The target was a protein of the adenylyltransferase/cytidyltransferase family from an Asgard group archaeon, or possibly one domain of it, with the sequence: MEDLTTRNKEPTHSKKKTFFVSTPPPKKTTKKRILVFGTFDIIHPAHLRFLYEAHKSIEKTPHELVVVLSRDSSIQRIKGHSPVFNEEQRLKVMSCLRLVDYARLGNEGKDYFQVILEVKPDVIVLGYDQLAEPQPLLDFINKHNLSIRLLRLPKYESGDLTSSSEVREKVLEIINNSSKRGHTLPKQEK

The starting design was a 64-residue minibinder: DDDLDDEDKMILANLTDQVKAYLKAEGLAGEPTYENIYNYFKRHRGFSEKNAKKYAKKVLKILQ

The predicted pose of the binder on its target:
């Protein structure tokens, strides 16, 4: 038997990459912890830009980024439809992104801020329109005597397809155009 | 329809504030039209057609 690479000493299970991320996140270390919220349904470049800029909000400081994902029930109640990927699928996708250190689902129900006590972030980074009125979150932070910096990123200029909705519409357009061409008989020349 | 719907009032207030933030970011703060608000919900936030129409009407009424 021959191994064409360096003979691998059987790593412990602690070295094995898992497809799932634990909930709750691991115990906090000396690293700063950034928390972001989102649905992150069909991943697109604007999602990646947001995650990248969240990391840069405290650049030059050792840190980790935790994503809290919207529950399917909350999406259905507010938006009026299910996401393309259910919450377990979105958890798997987000857990595998290089820009994401940990991902978890939000808590069930309507207590959106309670998860902050479980994650224990040093910084919460919001998109330009997330929690447009931040006072309820600030009140929550003060009530619980938390030391959390709250940052808001601007709306970044991006090209086409800046939302999962736009991606879905583009896919439908491509399919409909392909169906039309597939049903059209080729022209007979000469 | 204002009674006992305190949670729905909070949701609508949050959505209204999100629309304001969007319109400001797009340079449309003086143009809270039904179409601009509907496009925010439908295209940017990915709301269903029914909910995008519902909330666009409600938010427009608040912003007028």
């Amino acid at each position: 038997m021959e191994d064409l690479t360096t003979r691998n000493k059987e790593p412990t299970h602690s070295k094995k990459k898992t497809f799932f991320v634990s909930t709750p996140p691991p115990k906090k270390t000396t690293k700063k912890r950034i928390l972001v919220f989102g649905t992150f349904d069909i991943i697109h470049p604007a999602h990646l830009r947001f995650l990248y800029e969240a990391h840069k909000s405290i650049e030059k400081t050792p840190h980790e980024l935790v994503v809290v994902l919207s529950r399917d029930s909350s999406i259905q109640r507010i938006k009026g439809h299910s996401p393309v990927f259910n919450e377990e699928q979105r958890l798997k996708v987000m857990s595998c992104l290089r820009l994401v250190d940990y991902a978890r689902l939000g808590n069930e129900g309507k207590d959106y801020f309670q998860v902050i006590l479980e994650v224990k972030p040093d910084v919460i980074v919001l998109g330009y329109d997330q929690l447009a009125e931040p006072q309820p979150l600030l009140d929550f932070i003060n009530k619980h005597n938390l030391s959390i910096r709250l940052l808001r990123l601007p709306k970044y200029e991006s090209g086409d397809l800046t939302s999962s909705s736009e991606v879905r519409e583009k896919v439908l357009e491509i399919i409909n155009n392909s169906s039309k061409r597939g049903h059209t008989l080729p022209k007979q020349e000469k | 329809d204002d009674d006992l719907d305190d949670e729905d009032k909070m949701i609508l207030a949050n959505l209204t504030d999100q629309v304001k933030a969007y319109l400001k970011a797009e340079g449309l703060a003086g143009e809270p039209t039904y179409e601009n608000i509907y496009n925010y919900f439908k295209r940017h936030r990915g709301f269903s057609e029914k909910n995008a129409k519902k909330y666009a009407k409600k938010v427009l009424k608040i912003l007028q």

The site on the target took in a helical stretch from R77 to K79, the adjoining loop residues G80 and H81, and S163 leading into a helix bearing S164, S165, R168 and E169. Other loops supplied D41, K110, Y128, D129, A132, E133 and K155. All structures and binding effects described here came from computational prediction, and none was measured. Each variant carried one substitution and was compared with the current lead, the best design up to that point. The first lead was the starting design, which could not be placed on the target with confidence.

The sequence containing R to Q at position 43, in the binder's second helix, was predicted to bind the target more loosely. Glutamine kept a long polar side chain but gave up the positive charge. Neither design had a dependable pose, so the loss could not be traced to a contact.

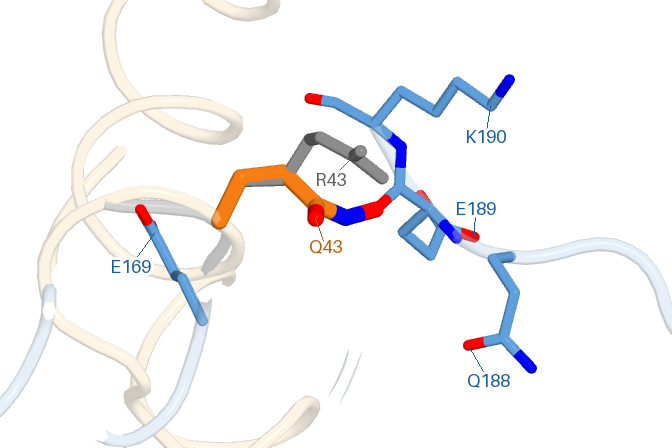
R to Q at position 43 with target E169, Q188, E189 and K190, the old binder laid onto the new pose; in the close-ups the old side chain is gray, the new one orange and target residues blue. Only one of the repeated predictions is pictured each time, with dashes for its possible hydrogen bonds; a bond that most other predictions lack is treated as absent in the text.

With R to K at position 43, the modelled complex seemed about as tightly bound as before, and R43 was retained. The pose remained uncertain, but the contrast with glutamine suggested that a positive charge mattered more here than the particular shape of arginine.

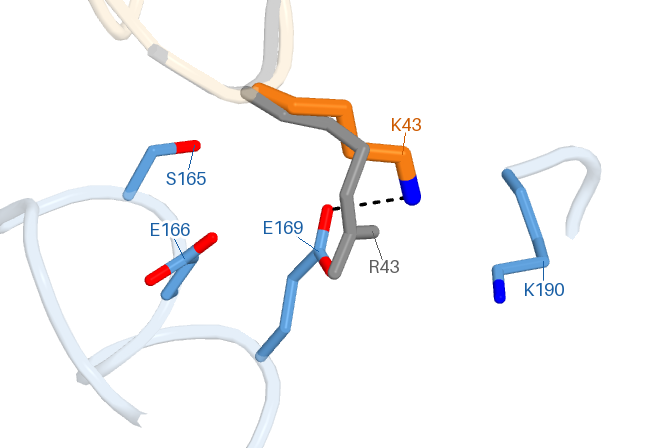
R to K at position 43, with target S165, E166, E169 and K190.

Relative to the current lead, Y to F at position 40, also in the second helix, gave a poorer predicted binder. The substitution removed only the hydroxyl from the ring. That group may have served as a hydrogen-bonding partner, although no reliable pose was available to show it.

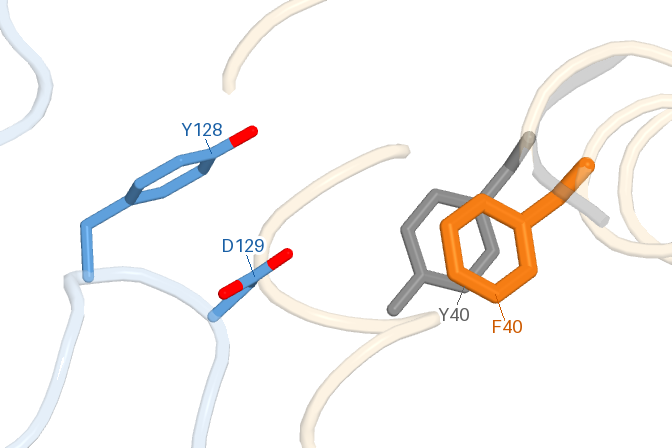
Y to F at position 40, with target Y128 and D129.

The variant containing F to D at position 47, in the loop between the binder's second and third helices, was computed to bind more loosely. A large nonpolar ring had become a small charged group, which is costly to bury. This was a plausible cause, but the binder's placement was too uncertain to confirm it.

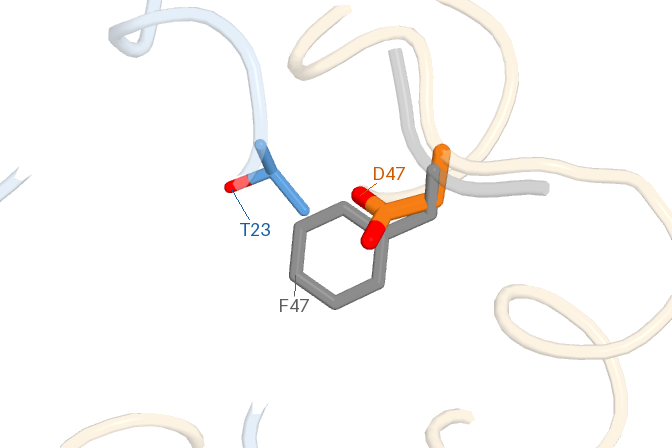
F to D at position 47 with target T23, the old binder laid onto the new pose.

With R to E at position 43, the predicted complex seemed more loosely bound, again without a trustworthy pose. Lysine had been tolerated here, whereas neutral glutamine and acidic glutamate had not. The simplest inference was that this position needed a positive charge.

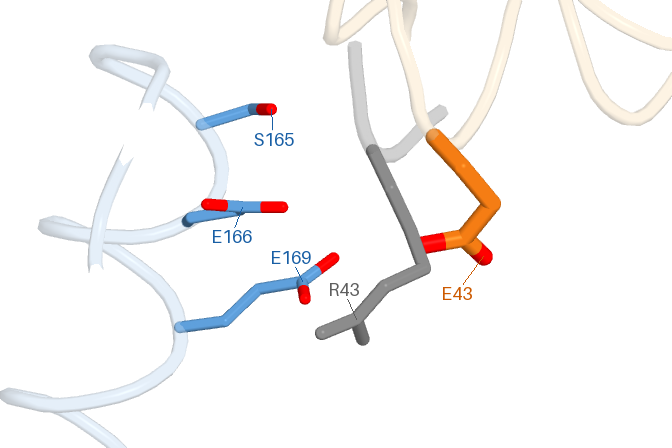
R to E at position 43, with target S165, E166 and E169.

Compared with the current lead, E to V at position 7, in the first helix, made for a poorer binder in the prediction. Valine lacks the charge of glutamate and, being branched close to the backbone, suits a helix less well. With both poses unresolved, either could have been responsible.

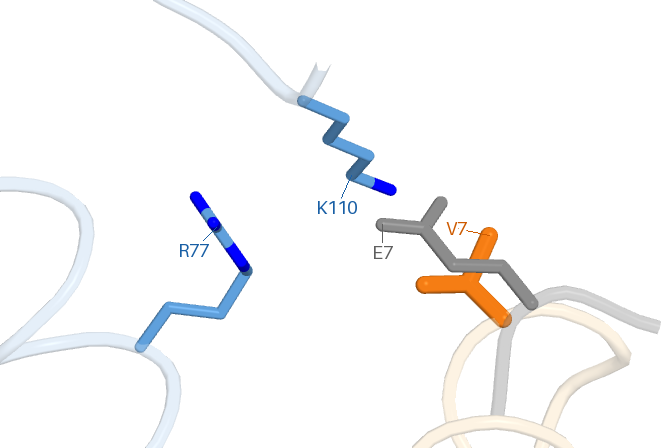
E to V at position 7, with target R77 and K110.

The sequence containing A to S at position 21, further along the first helix, was expected to hold the target more loosely. Serine is more polar than alanine and less inclined to form a helix, but no firm pose emerged to explain the result. The starting design remained the lead.

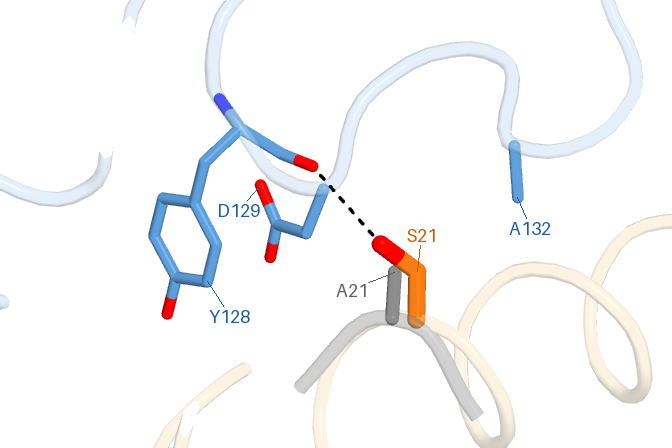
A to S at position 21, with target Y128, D129 and A132.

With D to S at position 17, in the first helix, the modelled complex seemed more tightly bound. The binder now took up a credible pose, with S17 resting against target A132 and E133. An aspartate in that place would have brought its negative charge near that of E133, so the gain may have come from relieving repulsion. The S17 variant became the current lead.

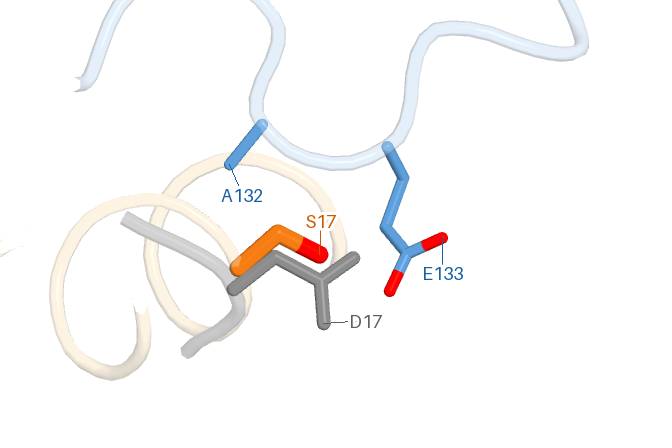
D to S at position 17, with target A132 and E133.

Relative to this new lead, N to Q at position 51, in the third helix, produced a poorer predicted binder. N51 had made a hydrogen bond to the backbone of target I78 and leaned on K79. Glutamine kept both interactions and also reached the backbone of R77, so the contacts did not account for the loss. An added hydrogen bond was evidently no guarantee of a better design.

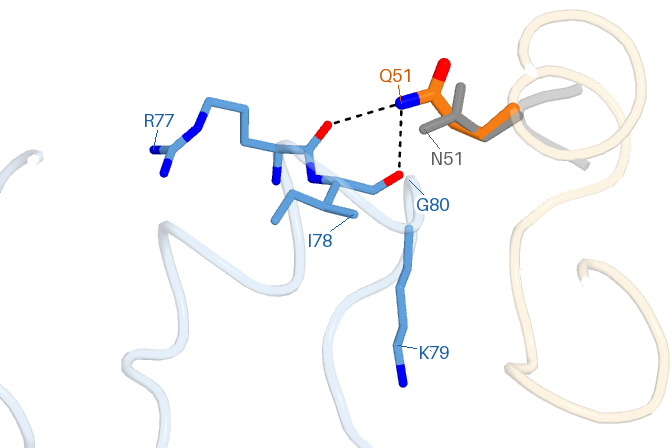
N to Q at position 51, with target R77, I78, K79 and G80.

The variant containing I to V at position 11, in the first helix, was predicted to bind more loosely. Isoleucine had grazed target R77 and I78, while valine, one carbon smaller, only brushed I78. Even this light contact appeared to benefit from the longer nonpolar side chain.

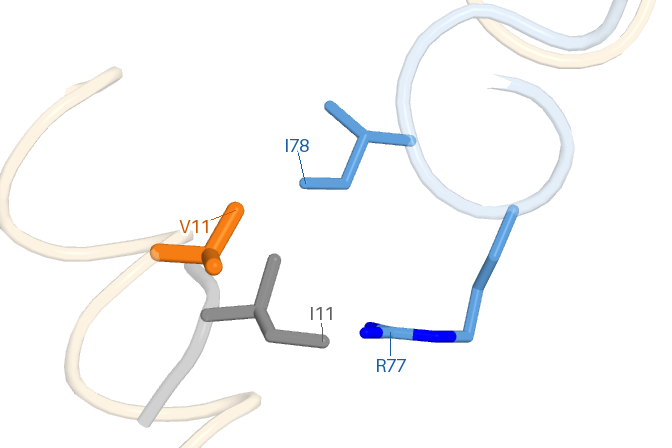
I to V at position 11, with target R77 and I78.

With E to P at position 26, at the end of the first helix, the computed complex seemed more loosely bound. The salt bridge from E26 to target K155 gave way to a glancing contact. The backbone of binder H44 gained hydrogen bonds to target S163 and S165, but these apparently did not offset the lost charge pair or any strain that proline placed on the helix.

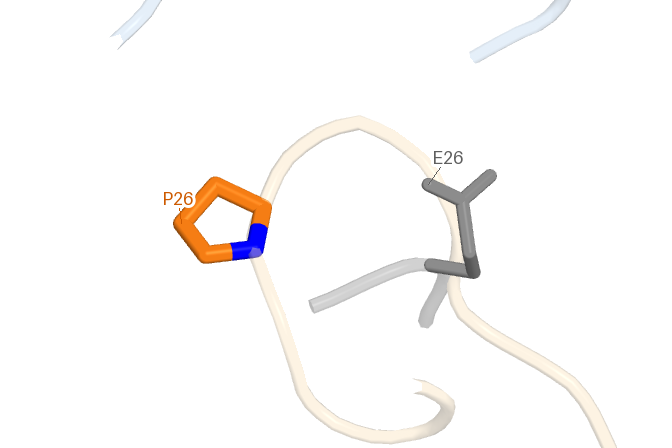
E to P at position 26, the old binder laid onto the new pose, with no target residue near enough to be drawn.

Against the current lead, F to A at position 47 yielded a far poorer predicted binder. The ring of F47 had lain against target I78 and K79, and without it the binder could no longer be positioned reliably. Together with the earlier aspartate result, this suggested that F47 was a hydrophobic anchor, covering the isoleucine and the nonpolar stem of the lysine.

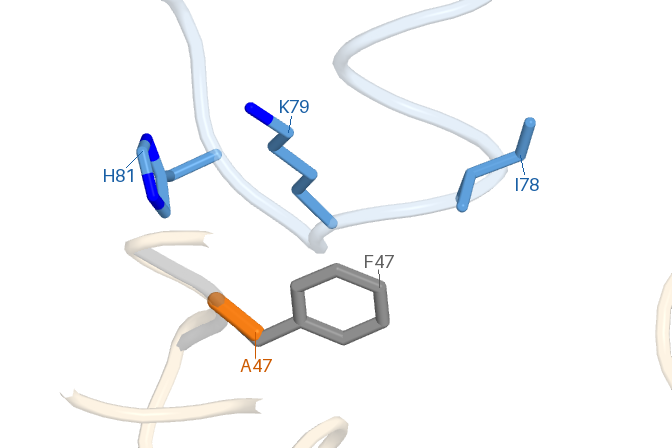
F to A at position 47 with target I78, K79 and H81, the variant laid onto the earlier design's pose.

The sequence containing G to A at position 46, in the same binder loop, was computed to bind more loosely. The backbone hydrogen bond to target H81 was present with either residue, so the contacts offered no explanation. The methyl group may have restricted the loop while gaining no interaction in return.

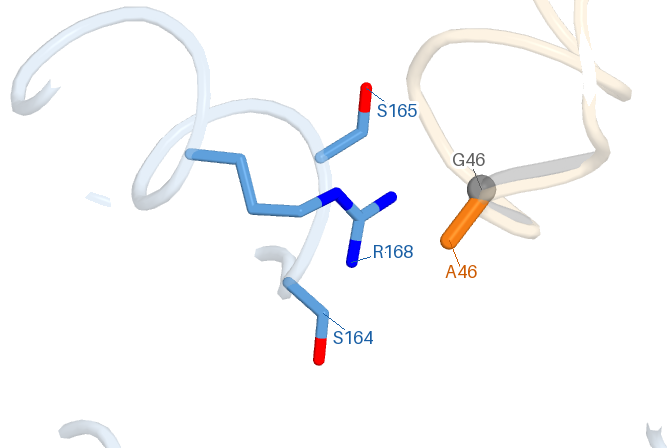
G to A at position 46, with target S164, S165 and R168.

With S to H at position 48, also in that loop, the predicted complex seemed about as tightly bound, and S48 was retained. Histidine lost the hydrogen bond from the serine side chain to the backbone of target K79. It preserved the backbone-to-backbone bond with K79 and the contact with G80, which implied that the main chain did most of the work here.

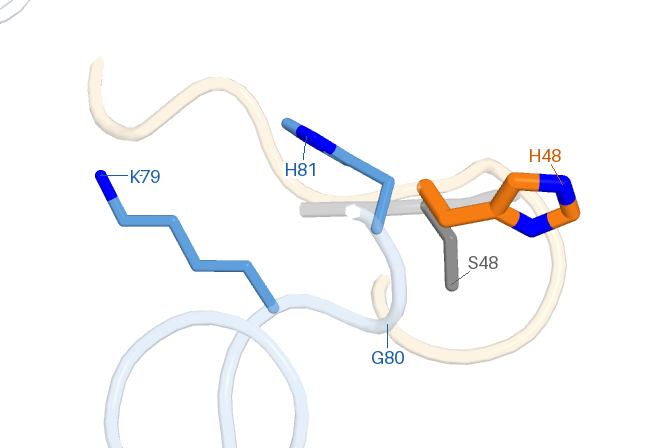
S to H at position 48, with target K79, G80 and H81.

Relative to the current lead, G to D at position 46 gave a far better predicted binder. Aspartate kept the backbone hydrogen bond to target H81, while its side chain settled against S164, hydrogen-bonded to S165 and formed a salt bridge with R168. The gain came despite a nearby like charge on target D41 and the loss of contact between binder S17 and target A132.

Since alanine had fared worse than glycine, the benefit probably came from the carboxylate, which suited the hydroxyl and positive charge on this target helix. The design carrying S17 and D46 became the current lead.

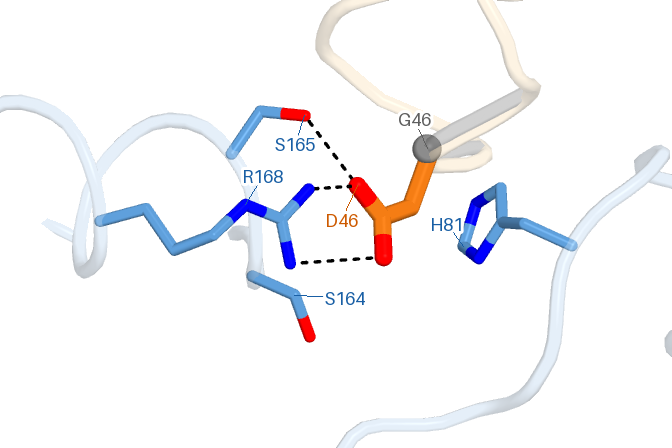
G to D at position 46, with target H81, S164, S165 and R168.

The variant containing H to E at position 44, in the second helix, was predicted to bind more tightly. Histidine had only skimmed target S163, whereas glutamate formed a salt bridge with K155. Binder I11 lost its packing against target I78, and D46 its hydrogen bond to S165, but the new charge pair apparently outweighed both. E44 was carried forward with S17 and D46.

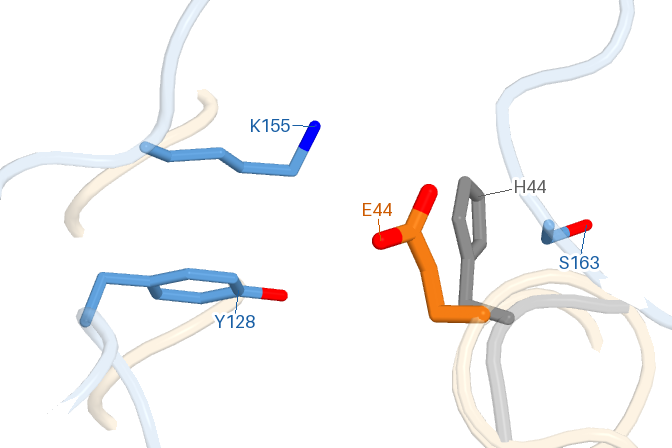
H to E at position 44, with target Y128, K155 and S163.

With E to D at position 7, the modelled complex seemed about as tightly bound, and E7 was retained. Glutamate had lain against target R77 and K110 and formed salt bridges with both, while the shorter aspartate engaged only K110. Given the earlier loss with valine, negative charge seemed to matter more here than reach.

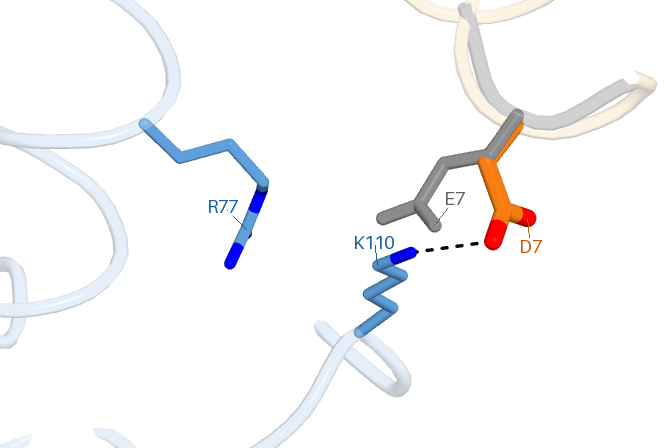
E to D at position 7, with target R77 and K110.

The best design therefore combined D to S at position 17, G to D at position 46 and H to E at position 44. It had a confidently modelled interface and was predicted to bind far better than the starting design. Its sequence was: DDDLDDEDKMILANLTSQVKAYLKAEGLAGEPTYENIYNYFKRERDFSEKNAKKYAKKVLKILQ

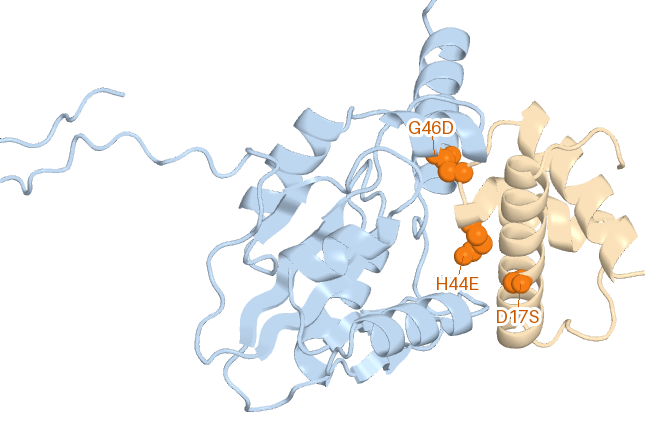
The whole final complex, with the target in pale blue, the binder in pale orange and the side chains that differ from the start as orange spheres.

The predictions favored an interface centered on the binder's loop. Position 47 needed a large nonpolar side chain, here phenylalanine, against target I78 and K79, and position 46 did best with aspartate facing R168. Backbone hydrogen bonds from R45 and S48 to target K79, and from D46 to H81, held this segment in place. Position 48 accepted serine or histidine, while position 51 preferred asparagine to glutamine.

Around this center, the predictions favored complementary charges. Acidic binder residues met target K155 from positions 26 and 44, and R77 and K110 from position 7. Position 43 needed a positive charge, consistent with the final salt bridge from R43 to target E169. Binder Y40 hydrogen-bonded to target D129, A21 lay against D129, and I11 against R77, fitting the preference for the original residue at each. Binder D8, Q18, Y22, A25 and K42 also made contacts but were never varied.

The choices to avoid were a small or acidic residue at position 47, a neutral or acidic one at 43, alanine at 46, proline at 26 and valine at 7 or 11. Aspartate at position 17 was also disfavored. Its replacement, serine, made no contact in the final complex, so the predictions there probably favored the absence of a negative charge more than any interaction of serine itself.